# Substitutions in a nanobody against a KTSC domain-containing protein

The target was a KTSC domain-containing protein from Streptomyces, possibly a single domain of it. The site spanned several strands and adjoining loops, mixing charged and hydrophobic side chains.

Target sequence: MALSVSSDREWIIRNAKGRKFVYESAAEAFGELHEYGEGAVVLTREVYRGMFRTKPVTDWQEVAPPTATPEVEG

Starting nanobody (VHH) sequence: EVQLAESGGGLVEPGGSLRLSCAASGRTFSLIIMGWGRQAPGKQRELVATITIFGKTEYVDSVKGRFTISRDNAKNTVYLQMNSLKPEDTAVYYCNALTLGDDDDYDDSWGQGTQVTVSS

Predicted complex (target, then binder):
């Protein structure tokens, strides 16, 4: 059986100096973002992840901060 | 920018066990994955086990159930517990690290290797 191309996502915080810190999820990154000071952003990209190989598929994209539950006003 | 130092290799009888260690130094804040590869004489190097900084492990089928990879993030050290060793496990074992580089790509680093010999 041929396996599908395995895709995954990376989440990072990039600080104002450009240093990158890897997180397991957007939620984890946003939970720590306050520790990094002004200019830090949460970024994500799609990666190809084989058993022993990882390659970027997309460029880094900024992740929108989590929002409050949207209110639906009818 | 990451340097890797392996230890723990040696000569062991079939069915025996060894535990390999690999300490990473240098710019370790960008480590993503550490692992172990091996190269038998006349063969290509193959990765056999990996572990992410979040603890997710992967193994090739030939070592599943016999080898266990683990890491101590505080020490930037990865371990390979090798049980039920077979003559076909004889190889130089190399520590491997994957780091996220400043150019948004990955850097792949390998240690100098430690010999594991399984023989009667």
């Amino acid at each position: 059986m041929a396996l599908s191309v395995s895709s995954d996502r990376e989440w990072i915080i990039r600080n104002a100096k450009g240093r990158k810190f890897v997180y397991e999820s957007a939620a984890e990154a946003f939970g720590e973002l306050h520790e990094y000071g002004e200019g830090a952003v949460v970024l994500t990209r799609e990666v190809y992840r084989g058993m022993f190989r990882t390659k970027p598929v997309t460029d880094w994209q900024e992740v929108a901060p989590p929002t409050a539950t949207p209110e639906v006003e009818g | 920018e990451v340097q890797l130092a392996e230890s723990g290799g040696g000569l062991v009888e079939p069915g025996g066990s060894l535990r390999l260690s690999c300490a990473a130094s240098g710019r370790t804040f960008s480590l993503i994955i550490m692992g172990w590869g091996r190269q038998a004489p006349g063969k290509q190097r193959e990765l056999v086990a990996t572990i992410t900084i979040f603890g997710k492990t992967e193994y090739v089928d030939s070592v599943k159930g016999r080898f266990t990879i683990s890491r101590d993030n505080a020490k930037n050290t990865v371990y390979l517990q090798m049980n039920s060793l077979k003559p076909e496990d004889t190889a130089v074992y190399y520590c491997n690290a994957l780091t996220l580089g400043d150019d948004d790509d990955y850097d792949d680093s390998w240690g100098q290797g430690t010999q594991v010999t399984v023989s009667s």

All structures and binding outcomes were computational estimates, and none was measured. Numbering ran sequentially along each chain, without an antibody scheme. Every substitution was in the binder, and each mutant was compared with the template, the best design up to that point.

## Threonine in place of Ile33, histidine in place of Tyr106

In CDR1, Ile33 grazed target Thr54. In CDR3, Tyr106 hydrogen-bonded to target Glu10 and Arg45 and packed against Glu10, Thr54, Lys55 and Pro56. Applied to the template, the pair was predicted to disfavor binding. No reliable pose emerged. Histidine may have lacked tyrosine's reach, though Thr33 could also have contributed.

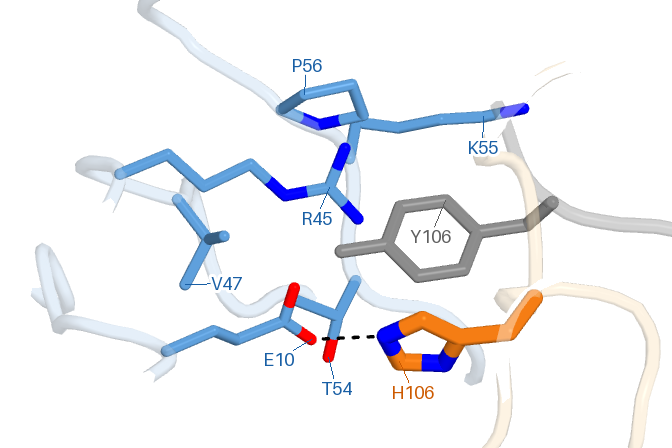
Position 106 as tyrosine and histidine near target Glu10, Arg45 and Pro56, with the old side chain gray, the new orange and target residues blue. The close-ups each come from a single predicted structure, whose polar contacts are dashed; the description keeps to bonds found in a majority of the models.

## Glycine in place of Phe29

Phe29, in CDR1, rested against target Arg19. With glycine there, modelled binding appeared enhanced. Gly29 formed a backbone-to-backbone hydrogen bond with target Val22, perhaps because the loop settled against that strand more easily without a side chain. This mutant became the template.

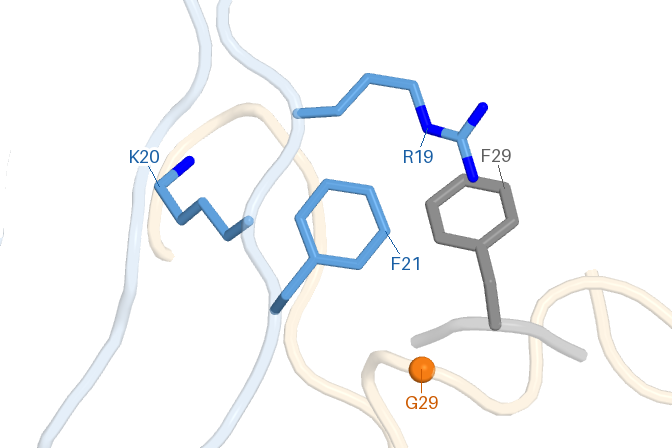
Glycine in place of Phe29, near target Arg19, Lys20 and Phe21.

## Threonine in place of Ile53, isoleucine in place of Lys56

In CDR2, Ile53 packed against target Val22, and Lys56 brushed target Ser6. This mutant was predicted to bind far better. Neither new residue held a steady contact, but binder Asn96 and Leu98 engaged target Arg53, and binder Asp104 met target Trp60. The benefit therefore seemed indirect. Both substitutions were carried forward.

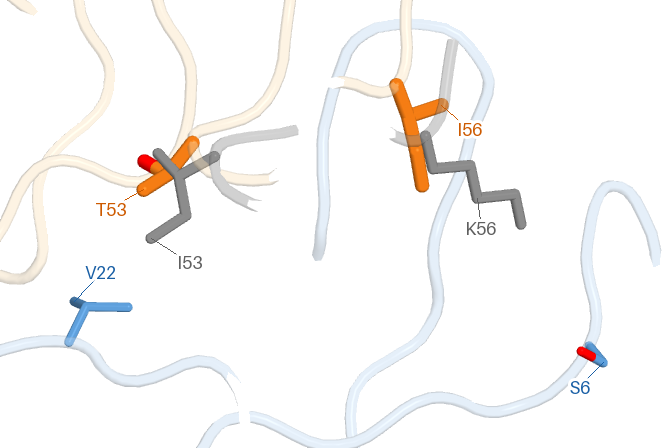
Threonine in place of Ile53 and isoleucine in place of Lys56, with target Ser6 and Val22.

## Leucine in place of Ile32, lysine in place of Ile56

Ile32, in CDR1, packed against target Val22, while Ile56 had no steady partner. Predicted affinity fell sharply. Leu32 reached target Glu10 as well as Val22, and Lys56 again brushed Ser6, but the three contacts just gained disappeared. That hinted at a role for position 56, although Leu32 prevented a clean assignment. The template stood.

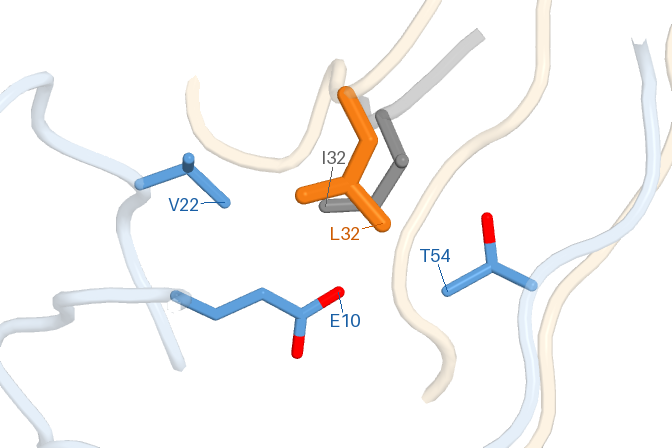
Leucine in place of Ile32, near target Glu10, Val22 and Thr54.

## Aspartate in place of Gly101, tryptophan in place of Asp102

Both original CDR3 residues made backbone hydrogen bonds to target Lys20. The substitutions greatly undermined the computed interaction. Those bonds survived and Trp102 packed against target Gly18 and Arg19, while binder Asp104 lost its salt bridge to Lys20. Replacing a flexible glycine or adding bulk may have strained the loop.

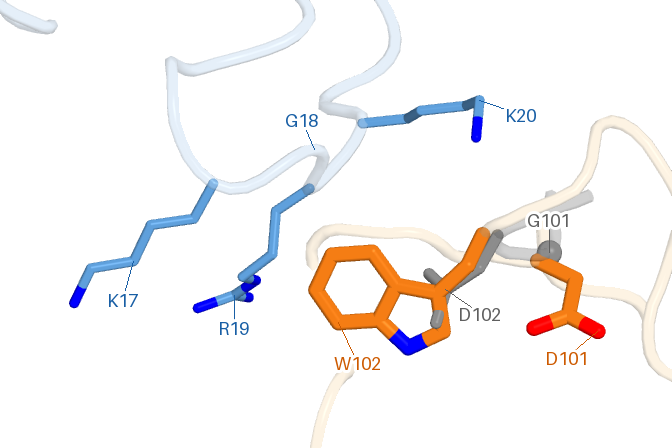
Aspartate in place of Gly101 and tryptophan in place of Asp102, beside target Lys17 through Lys20.

## Proline in place of Arg27, alanine in place of Gly29

In CDR1, Arg27 lay against target Arg19 despite their like charges, and Gly29 bonded to the target Val22 backbone. The pair was predicted to disfavor binding strongly. Pro27 made no steady contact, Ala29 traded the hydrogen bond for packing on target Phe21, and binder Asp104 lost target Lys20 and Trp60. Both substitutions restricted the backbone, plausibly spoiling the loop's fit.

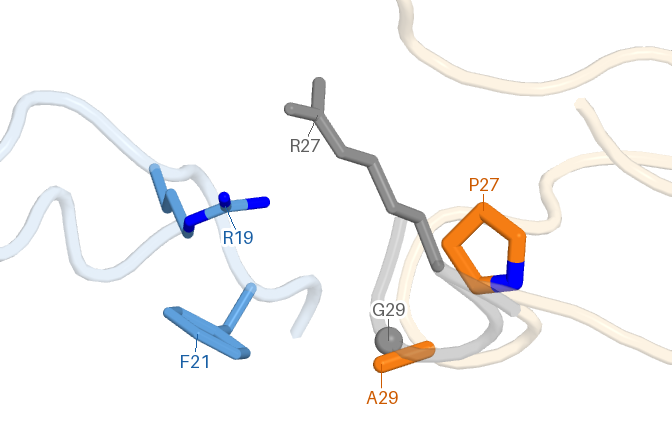
Proline in place of Arg27 and alanine in place of Gly29, near target Arg19 and Phe21.

## Glutamate in place of Leu98

Leu98, in CDR3, packed against target Arg53. With glutamate, modelled binding appeared greatly diminished. Glu98 kept that packing and hydrogen-bonded to target Thr54, but made no salt bridge. Binder Phe54, Asp104 and Tyr106 each lost a contact. The position probably suited a nonpolar group against arginine's carbon chain better than a charge costly to desolvate.

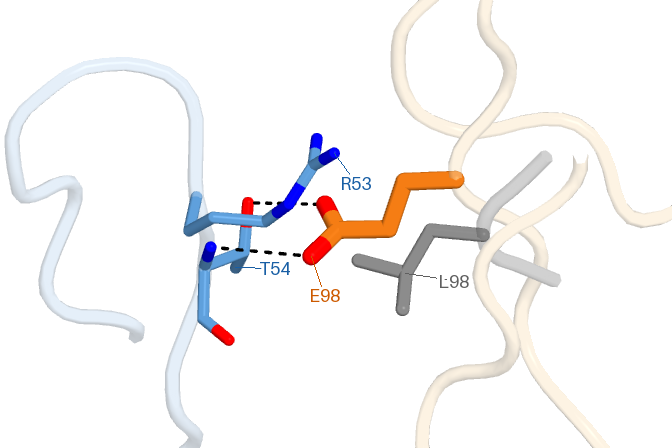
Glutamate in place of Leu98, beside target Arg53 and Thr54.

## Phenylalanine in place of Gly29, proline in place of Asp108

Gly29 bonded to the target Val22 backbone, and Asp108, in CDR3, formed a salt bridge with target Arg53. The mutant was expected to bind far worse and had no dependable pose. Proline removed the acidic partner and constrained the backbone, but its effect could not be separated from phenylalanine's.

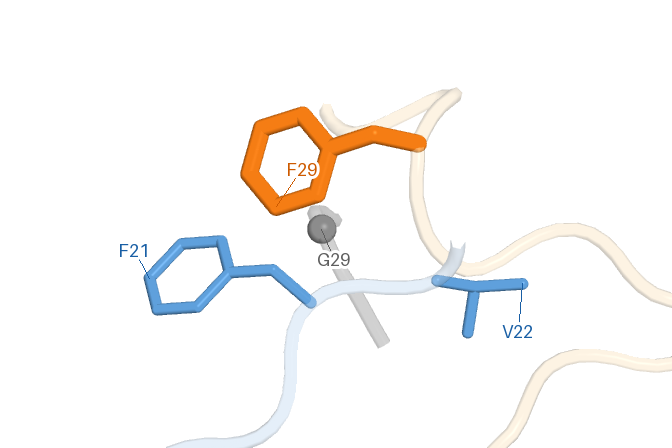
Phenylalanine in place of Gly29, near target Phe21 and Val22.

## Arginine in place of Ile32, asparagine in place of Phe54

Both original binder residues packed against target Val22, and Phe54, in CDR2, also covered target Tyr23 and Glu24. Predicted affinity dropped steeply. No convincing pose was found, possibly because two polar side chains replaced the hydrophobic cover over Val22.

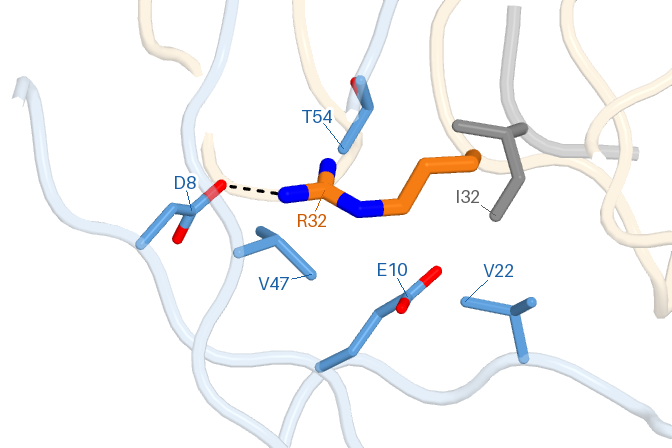
Arginine in place of Ile32, among target Asp8, Glu10, Val22, Val47 and Thr54.

## Valine in place of Ile32, histidine in place of Leu100

Ile32 contacted target Val22, while Leu100, in CDR3, packed against target Lys20 and Trp60. Together the substitutions reinforced the computed interaction. Val32 only skimmed target Glu10, Val22 and Thr54, and His100 kept leucine's partners. Binder Asp103 gained a backbone hydrogen bond to Lys20, while Asp104 lost its Lys20 salt bridge and Trp60 contacts, which were thus apparently dispensable. The contacts did not clearly explain the gain. Both substitutions entered the template.

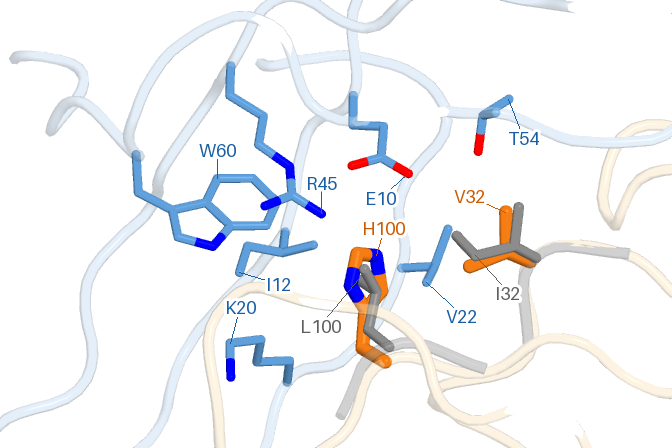
Valine in place of Ile32 and histidine in place of Leu100, with target residues including Lys20, Val22 and Trp60.

## Methionine in place of Thr50, tryptophan in place of Phe54

In CDR2, Thr50 packed against target Phe52, and Phe54 spanned target Val22 through Glu24. The pair was predicted to disfavor binding heavily. Met50 retained Phe52, but Trp54 only grazed Val22. Binder Asn96 and Leu98 lost target Arg53, and Tyr106 lost its bond to target Thr54. Either larger side chain may have displaced the binder.

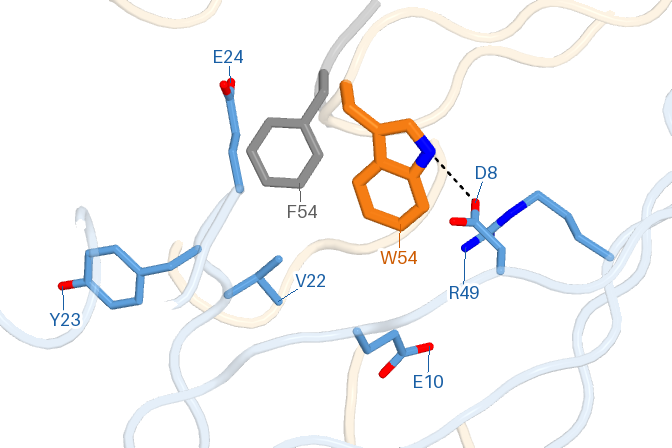
Tryptophan in place of Phe54, with target residues including Val22, Tyr23 and Glu24.

## Arginine in place of Ser30

Ser30, in CDR1, hydrogen-bonded to the backbone of target Lys20. With arginine, modelled binding appeared much diminished. No reliable pose remained. A long cation probably fitted poorly where a small hydroxyl had served, especially near target Arg19 and Lys20.

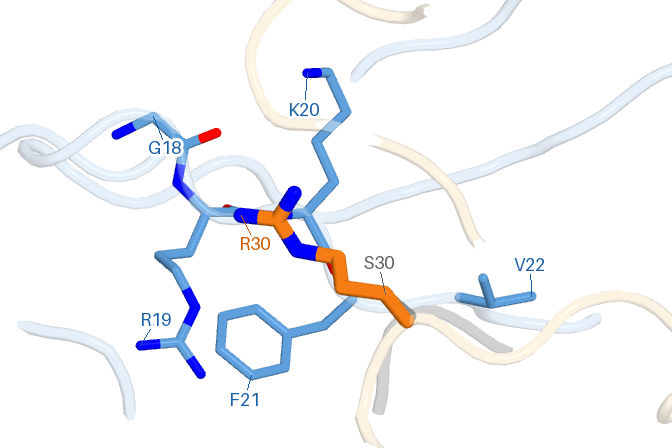
Arginine in place of Ser30, overlaid on the template's pose beside target Gly18 through Val22.

## Threonine in place of Ser30, aspartate in place of Tyr106

Ser30 bonded to the target Lys20 backbone. Tyr106 hydrogen-bonded to target Glu10, Arg45 and Thr54 and packed against Glu10 and Pro56. The mutant was predicted to bind far worse, and its pose was uncertain. Threonine kept a hydroxyl but added a branch, while aspartate removed the ring and may have repelled Glu10. Either could have been responsible.

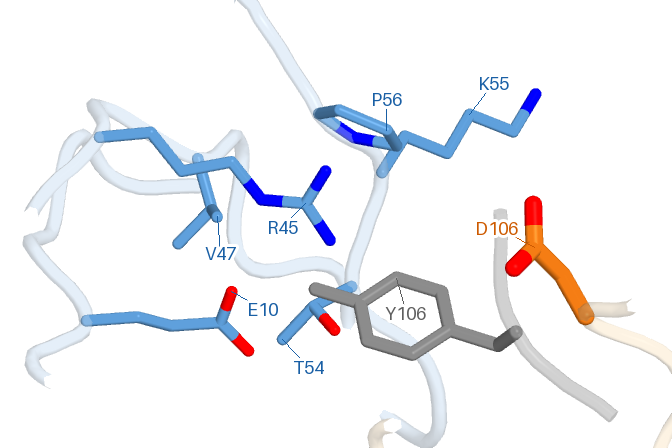
Aspartate in place of Tyr106, overlaid on the template's pose near target Glu10, Arg45 and Pro56.

## Valine in place of Tyr106

Here only Tyr106 changed, with its three hydrogen-bond partners and its packing on target Glu10 and Pro56. Predicted affinity fell markedly, and no trustworthy pose emerged. Taken with the histidine and aspartate mutants, this suggested that the position needed a long aromatic side chain with a polar tip.

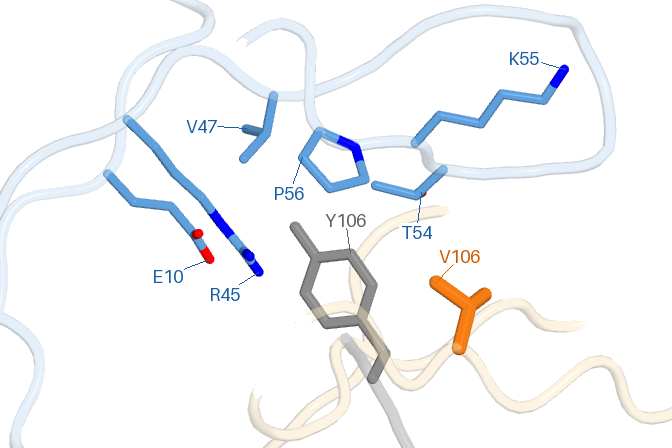
Valine in place of Tyr106, near target Glu10, Arg45, Thr54 and Pro56.

## Isoleucine in place of Phe54, glutamine in place of Glu58

Phe54 covered target Val22 through Glu24, and Glu58, also in CDR2, packed against target Met51 and Phe52. The substitutions severely undermined the computed interaction. Gln58 kept both partners, whereas Ile54 retained only Glu24. Binder His100 gained target Ile12, and Tyr106 lost its bond to target Thr54. Losing the flat ring was a plausible cause, though the lost charge might also have mattered.

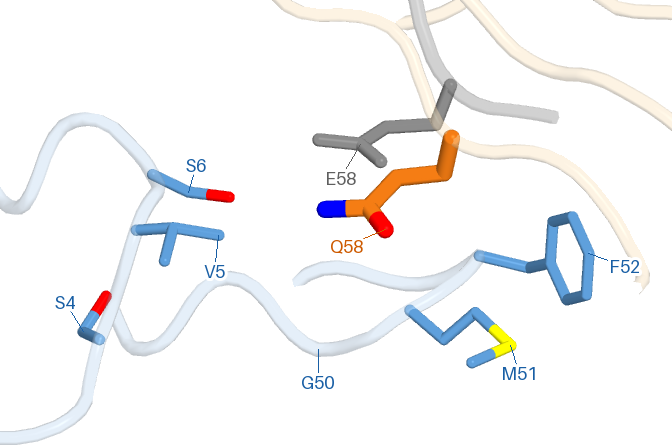
Glutamine in place of Glu58, with target residues including Gly50, Met51 and Phe52.

## Phenylalanine in place of Gly29, lysine in place of Glu58

Gly29 bonded to the target Val22 backbone, and Glu58 lay against target Met51 and Phe52. The pair was predicted to disfavor binding. Phe29 packed against target Arg19 and Phe21 and kept the Val22 bond, so that bond did not require glycine. Lys58 retained its packing and bonded to the target Gly50 backbone. Other binder contacts shifted: Val60 and Tyr106 gained packing, but Arg27 lost target Arg19, Ser30 lost Lys20, and Tyr106 lost its Thr54 bond. Crowding in CDR1 or the charge reversal may have outweighed the gains.

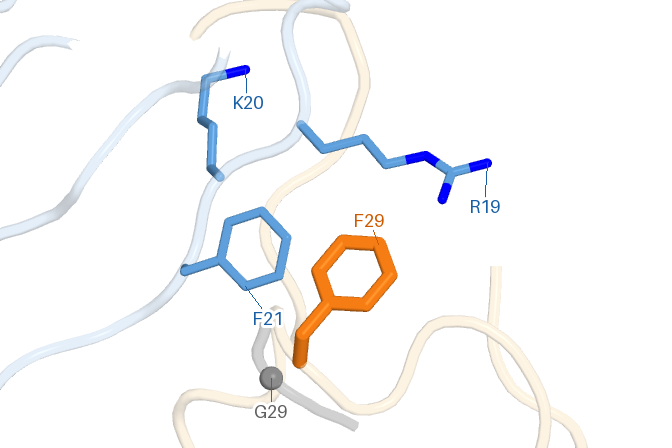
Phenylalanine in place of Gly29, beside target Arg19, Lys20 and Phe21.

## The resulting design

The best design carried Gly29, Val32, Thr53, Ile56 and His100. It was predicted to bind far better than the starting nanobody, with moderate confidence in the interface.

Final sequence: EVQLAESGGGLVEPGGSLRLSCAASGRTGSLVIMGWGRQAPGKQRELVATITTFGITEYVDSVKGRFTISRDNAKNTVYLQMNSLKPEDTAVYYCNALTHGDDDDYDDSWGQGTQVTVSS

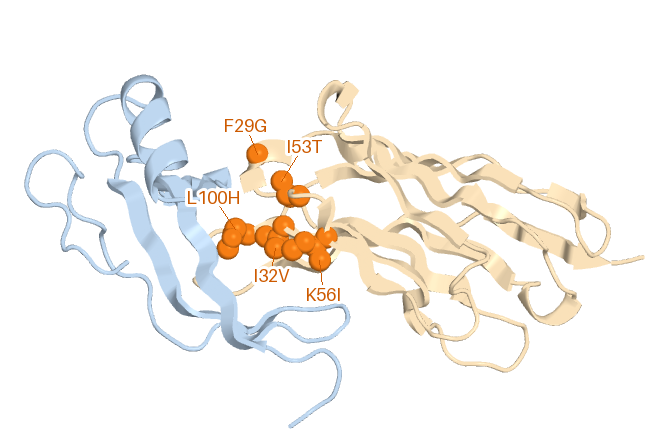
The final complex, with the target pale blue, the binder pale orange and side chains differing from the start as orange spheres.

## What this target wanted from a binder

The predictions favored small CDR1 residues along the target strand from Lys20 to Val22: glycine at binder position 29 and serine at 30. In CDR3, they favored tyrosine at 106, bridging target Glu10, Arg45, Thr54 and Pro56, and nonpolar leucine at 98 against target Arg53, supported by binder Asn96 and Asp108. Binder His100 packed against target Lys20 and Trp60, while the backbone of binder residues 101 to 103 bonded to Lys20.

Evidence elsewhere came from paired substitutions. It favored a compact hydrophobic residue at binder position 32, phenylalanine at 54 over target Val22 through Glu24, and Thr53 together with Ile56. Binder Leu47, Thr50 and Glu58 covered target Phe52.

The clearest things to avoid, by these predictions, were bulk at 29, arginine at 30, glutamate at 98 and a short side chain at 106. Loop prolines also fared poorly, though never tested alone. Extra contacts at one position often failed to help when the surrounding interface lost its own.